# Fitting a minibinder to the cysteine metabolism repressor

A tyrosine on one of the target's helices sits at the heart of this site, with a short loop to one side and a lysine and an arginine nearby. The target is the cysteine metabolism repressor from Bacillota, possibly just one domain of it.

Target sequence: MKLSTKGRYGLRAMVDLAVYSEKESVSISCIAQRENISESYLEQLAGKLKKAGLIKSTRGAQGGYRLAKPAAEISVGDILRALEGELGAVDCQGLKPEGGCESSDFCVTKLVWQRINDSIAKAVDEITLEELMAEAKKSQERKREMEQSGQYINSQDKADTKRKC

Starting binder, 88 residues: GKEEKKEIIKKAKELLKEVKNNPEKVQKEYGLSSEEIYKLKNMADMMIDELDMGIIPKEIEKYLDEKKVKLSPQELMQALLKLLKKMQ

That tyrosine is the target's Y41, and the binder meets it mainly with helix 3. Every structure and every shift in binding described here is computed, not measured. Each candidate changes the binder and is compared with the baseline, the best design so far.

1. What does N42→Q do? The binder's N42, in helix 3, hydrogen-bonds through its backbone to target Y9. Predicted binding stays about level, so the baseline stands. Glutamine keeps the bond, as one might expect when the side chain isn't involved.

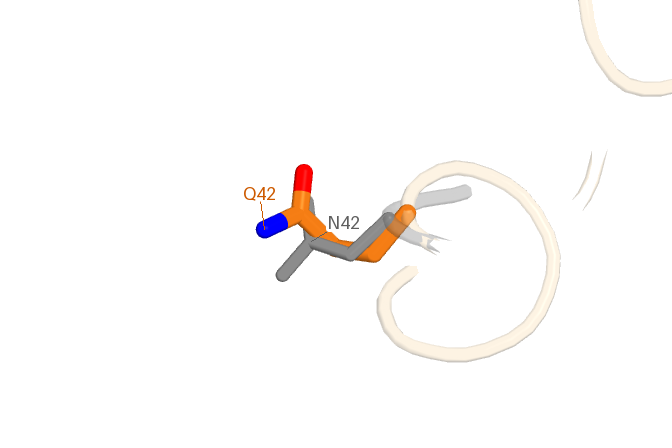
N42→Q, with the old side chain gray and the new one orange; target residues, blue in these close-ups, are too distant to appear here. Only one of the repeated predictions is pictured each time, with dashes for its possible hydrogen bonds; only those that persist from model to model count as bonds in the text.

2. How do M43→Q, E50→M and E61→Q fare together? In helix 3, M43 grazes target Y9 and N36, while E50 hydrogen-bonds to target S38 and lies against Y41. E61, in helix 4, has no lasting contact. The set is expected to help and becomes the baseline. Q43 hydrogen-bonds to Y9 and the N36 backbone, M50 rests on S38 and Y41, and binder I55 now reaches Y41. Better polar pairing and a greasier cover for the ring may both contribute.

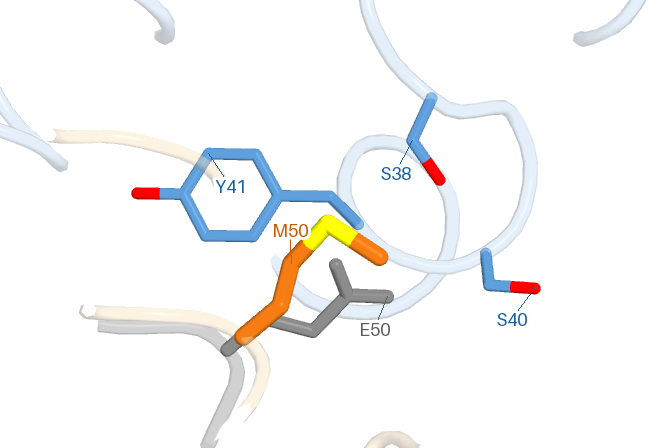
E50→M beside target S38, S40 and Y41.

3. What about M46→L? This helix 3 methionine nestles among target Y9, I37, S38 and Y41. Predicted binding is far weaker, and the change is dropped. No reliable pose emerges. Leucine is also hydrophobic, but its shorter, branched shape probably fits this spot poorly.

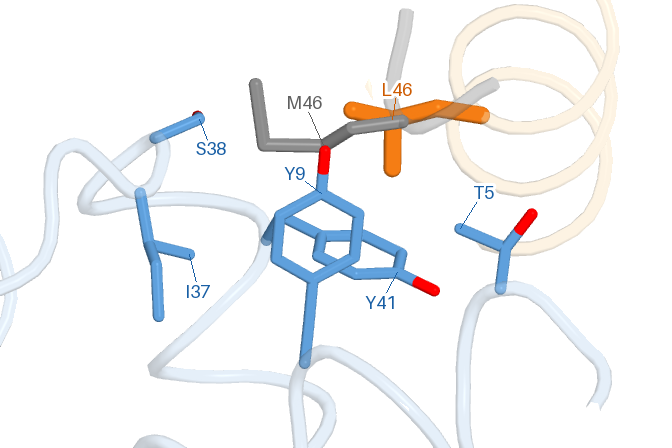
M46→L among target T5, Y9, I37, S38 and Y41.

4. What happens with I55→P? I55 sits in a binder loop, leaning on target S40, Y41 and Q44. The change is expected to hurt badly and is not kept. The binder's placement becomes uncertain, perhaps because proline shortens the side chain's reach and constrains the loop.

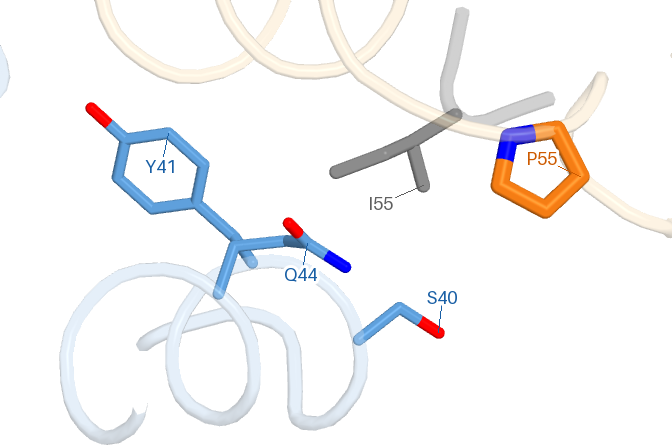
I55→P, laid onto the earlier pose, with target S40, Y41 and Q44.

5. Does L83→H make a difference? L83, in helix 5, has no steady hold on the target. Predicted binding is stronger, giving a new baseline. H83 hydrogen-bonds to target S38, and binder M87 extends its contact to N36 and I37. Histidine offers a polar partner that leucine cannot, which likely draws helix 5 against the target's loop.

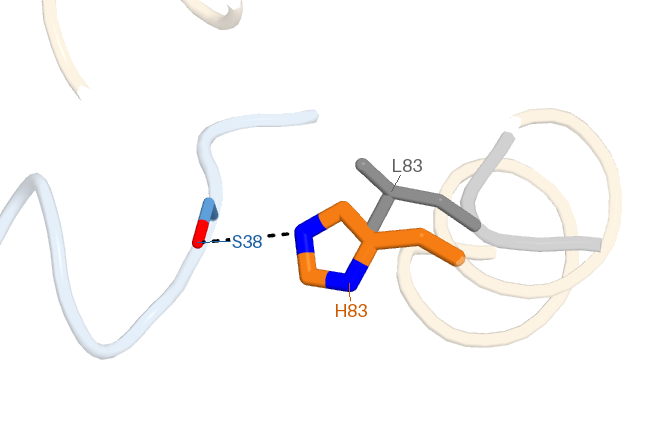
L83→H near target S38.

6. How about N42→D, M46→Q, H83→Q and Q88→M? N42 bonds to target Y9, M46 lies between the tyrosines, H83 bonds to S38, and Q88, at the binder's tail, brushes N36. Predicted binding weakens sharply, and the baseline holds. Q46 gains hydrogen bonds to the backbone of N36 and S38, but Q83 loses contact and Q43 lets go of Y9. The new bonds may not repay those losses and the cost of burying a polar group.

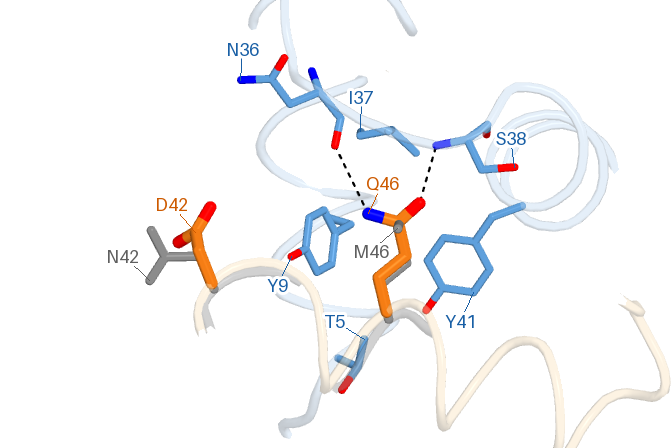
M46→Q and N42→D with target T5, Y9, N36, I37, S38 and Y41.

7. Does I8→V matter? I8 lies in helix 1, without steady target contact. Predicted binding barely moves, so isoleucine stays. Valine is also out of contact, and the fold presumably tolerates the trim.

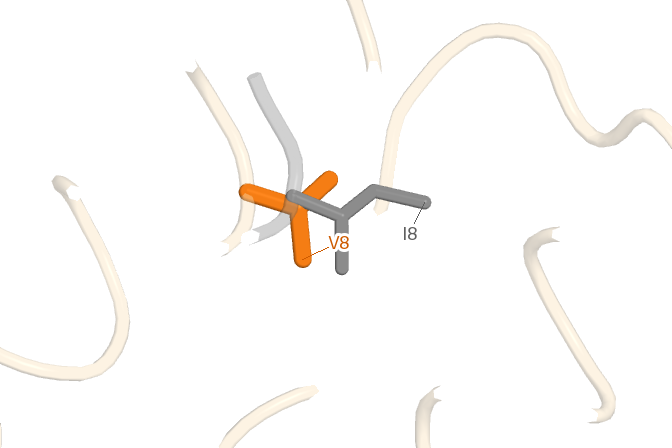
I8→V, with no target residue close enough to draw.

8. What comes of D45→N, M50→V, I55→M and Q88→R? D45, in helix 3, touches target T5 and forms a salt bridge with R8. M50 and I55 flank target Y41, and Q88 skims N36. These changes are expected to hurt greatly and are set aside. No convincing pose forms. Losing the charge pair while reshaping the cover over Y41 is a plausible cause.

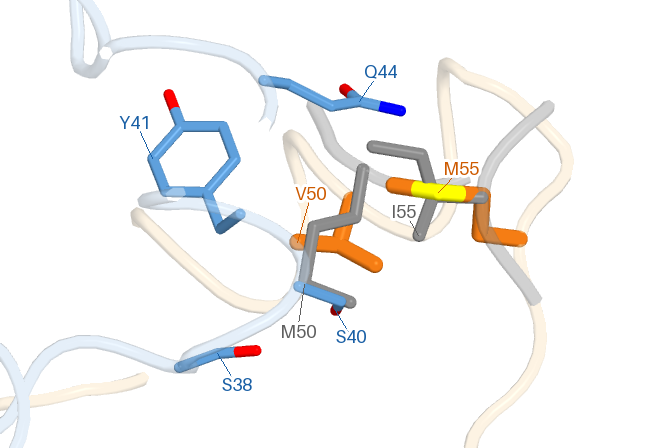
I55→M and M50→V beside target S38, S40, Y41 and Q44.

9. And N42→W, D49→K and M53→Q, all in helix 3? N42 bonds to target Y9. D49 touches T5, pairs with the charge of K6 and hydrogen-bonds to Y41, while M53 lies across K6, Y41 and Q44. Predicted binding is much weaker, so none is retained. The complex has no dependable arrangement. A lysine facing K6 could repel it, though the other changes may share the blame.

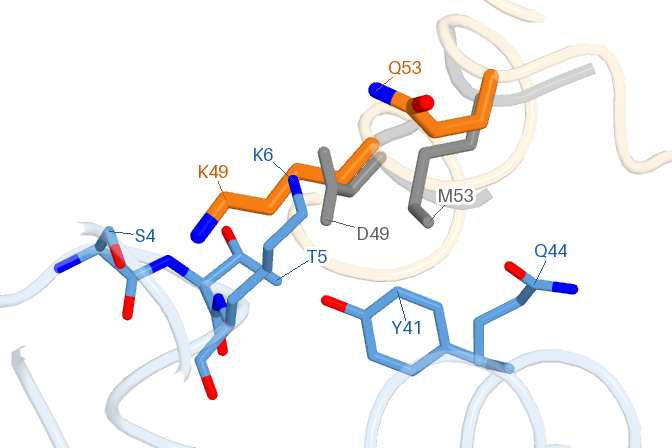
D49→K and M53→Q, laid onto the earlier pose, with target S4, T5, K6, Y41 and Q44.

10. Where do Q43→W, D45→L, M53→I and Q88→R lead? Q43 bonds to target Y9 and N36, D45 pairs with R8, M53 covers K6, Y41 and Q44, and Q88 grazes N36. Predicted binding falls steeply, leaving the baseline in place. The binder shifts: W43 settles on I37 and S38, and binder K58 pairs with target E43. But L45 cannot form a salt bridge, I53 loses contact, and D49 stops resting on T5 and K6. The new contacts seem a poor trade.

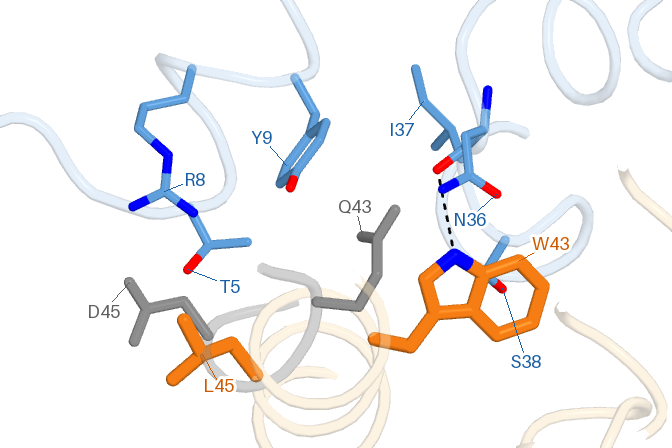
Q43→W and D45→L near target T5, R8, Y9, N36, I37 and S38.

11. What follows from N42→Q, Q43→H, M46→Q and D49→N? The original residues span target Y9, the N36–S38 loop, Y41 and K6. The combination is expected to hurt severely and is discarded. It yields no trustworthy pose. N42→Q was neutral alone, so suspicion falls on the others, which alter a hydrogen-bonding side chain, make a greasy one polar and remove the charge facing K6.

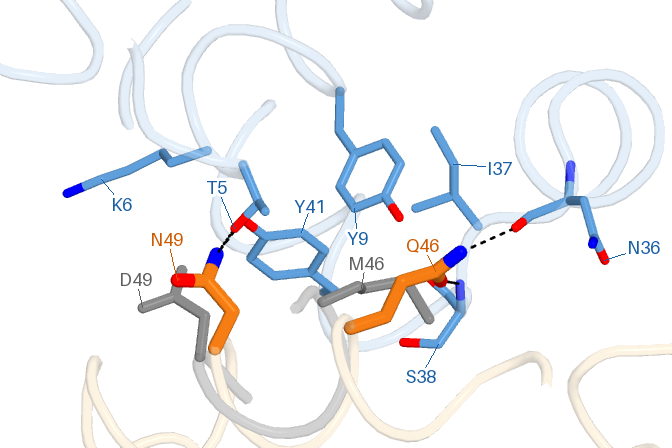
M46→Q and D49→N with target T5, K6, Y9, N36, I37, S38 and Y41.

12. What is the effect of Q43→R? Q43 hydrogen-bonds to target Y9 and the N36 backbone. Predicted binding is weaker, and glutamine stays. Arginine only brushes both residues, and binder M87 loses N36. The longer, charged side chain probably cannot line up the same bonds.

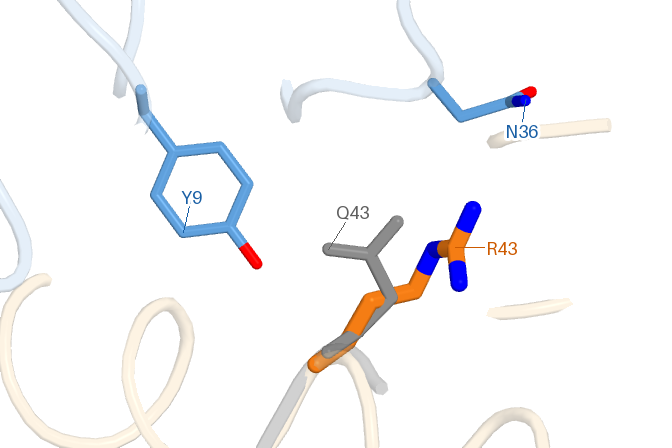
Q43→R near target Y9 and N36.

13. How do I55→N, H83→S, M87→Q and Q88→S perform? I55 leans on target S40, Y41 and Q44, H83 bonds to S38, M87 covers N36 through S38, and Q88 skims N36. A large loss in binding is predicted, and the baseline is unchanged. N55 hydrogen-bonds to Q44 but gives up its packing, S83 makes no steady contact, and Q87 keeps only S38. Both edges of the interface appear to loosen.

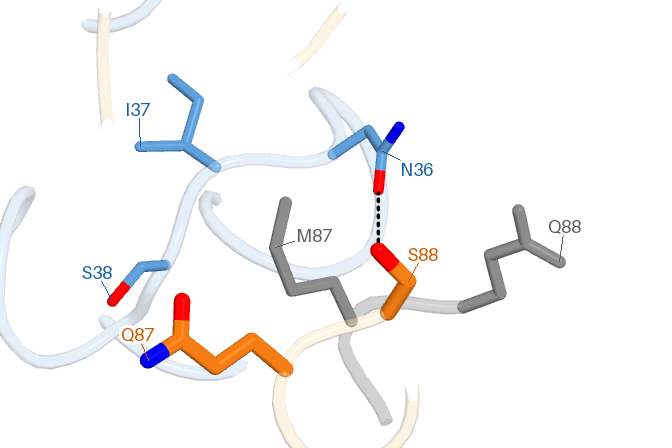
M87→Q and Q88→S beside target N36, I37 and S38.

14. What do E24→K, E66→I, K82→L and L84→I bring? These residues lie in helices 2, 4 and 5, and none steadily touches the target. Together they are expected to help, and this candidate becomes the baseline. The new residues stay off the target too, although H83 now packs against S38. Its neighbors may position it better, but the contacts don't fully explain the gain.

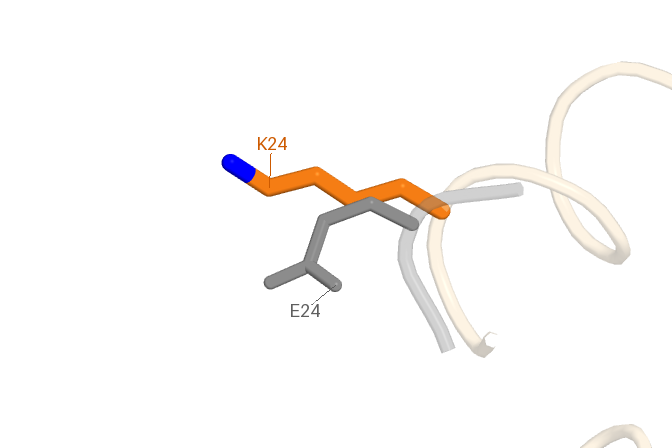
E24→K, with no target residue in range.

15. What results from Q43→N, D45→R, M46→R and Q88→E? Q43 bonds to target Y9 and N36, D45 pairs with R8, M46 sits between Y9 and Y41, and Q88 brushes Q33 and N36. Predicted binding is far weaker, so the set is dropped. No firm pose is found. One arginine would face R8 and another would occupy a largely hydrophobic spot, and either could be costly.

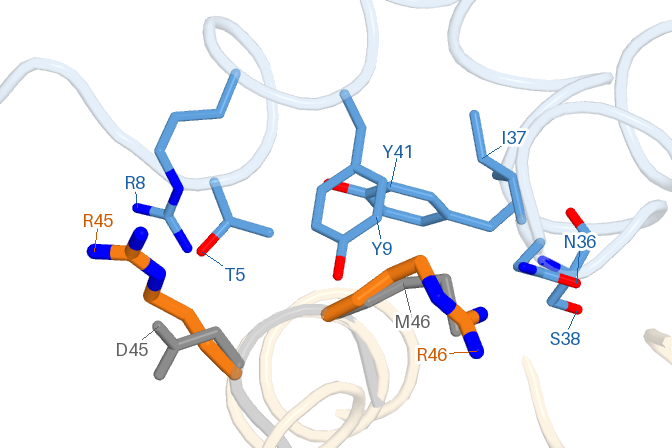
M46→R and D45→R, laid onto the earlier pose, with target T5, R8, Y9, N36, I37, S38 and Y41.

16. Does Y63→A change anything? Y63, in helix 4, makes no lasting target contact. The prediction is essentially unchanged, and the baseline remains. Q43 loses its bond to target Y9 and I55 its contact with Y41, suggesting that neither interaction is essential.

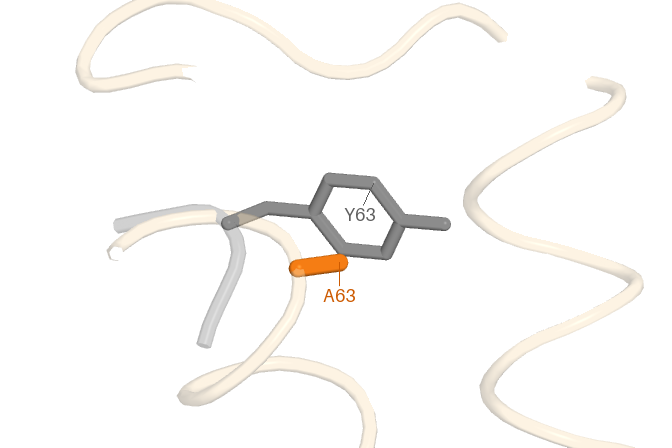
Y63→A, with no target residue near enough to show.

17. What about E29→K, N42→E and I60→V? E29 in helix 2 and I60 in helix 4 are off the interface, while N42 bonds to target Y9. Binding is predicted to be much the same, so these are not adopted. E42 preserves the backbone bond. The Q43–Y9 bond and the packing of I55 on Y41 and H83 on S38 fade, at little apparent cost.

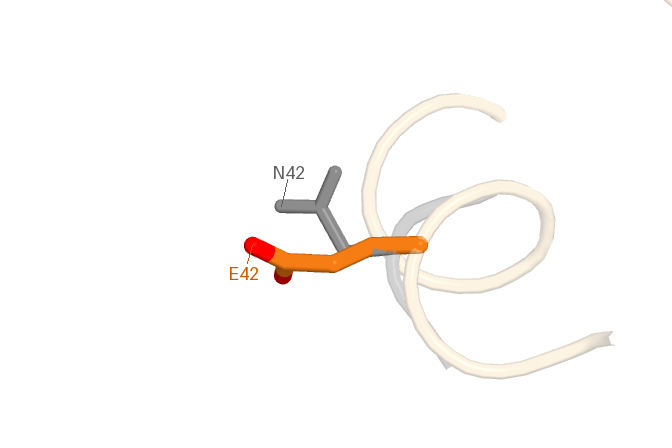
N42→E, with no target residue drawn.

The best design is candidate 14, carrying M43→Q, E50→M, E61→Q, L83→H, E24→K, E66→I, K82→L and L84→I. Its predicted binding is far stronger than the starting binder's, and its interface is modelled with confidence.

Final sequence: GKEEKKEIIKKAKELLKEVKNNPKKVQKEYGLSSEEIYKLKNQADMMIDMLDMGIIPKEIQKYLDIKKVKLSPQELMQALLLHIKKMQ

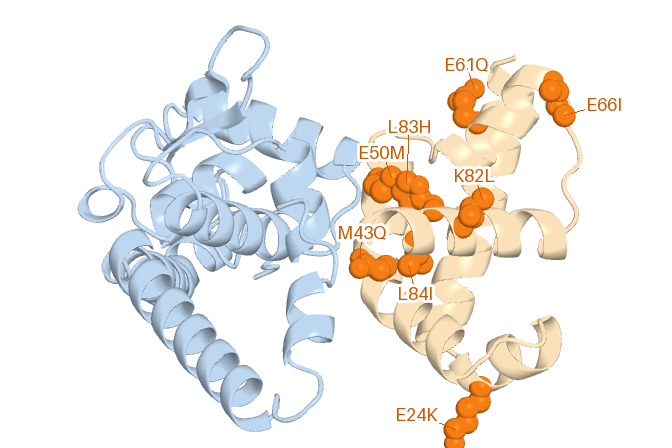
The final complex, target pale blue and binder pale orange, with side chains that differ from the start as orange spheres.

## What this target wants

The predictions favor hydrophobic side chains around target Y41: methionine at binder positions 46, 50 and 53, and isoleucine at 55. They favor aspartates at 45 and 49, facing target R8 and K6. Along the target's N36–S38 loop, they favor hydrogen bonds from Q43 and H83, with packing from M87. Position 42 bonds to target Y9 through its backbone and accepts asparagine, glutamine or glutamate.

The clearest things to avoid, each tested alone, are leucine at 46, proline at 55 and arginine at 43. Removing or reversing the aspartates' charges, or making the hydrophobic positions polar, also goes with much weaker predicted binding, although that evidence comes only from combined changes.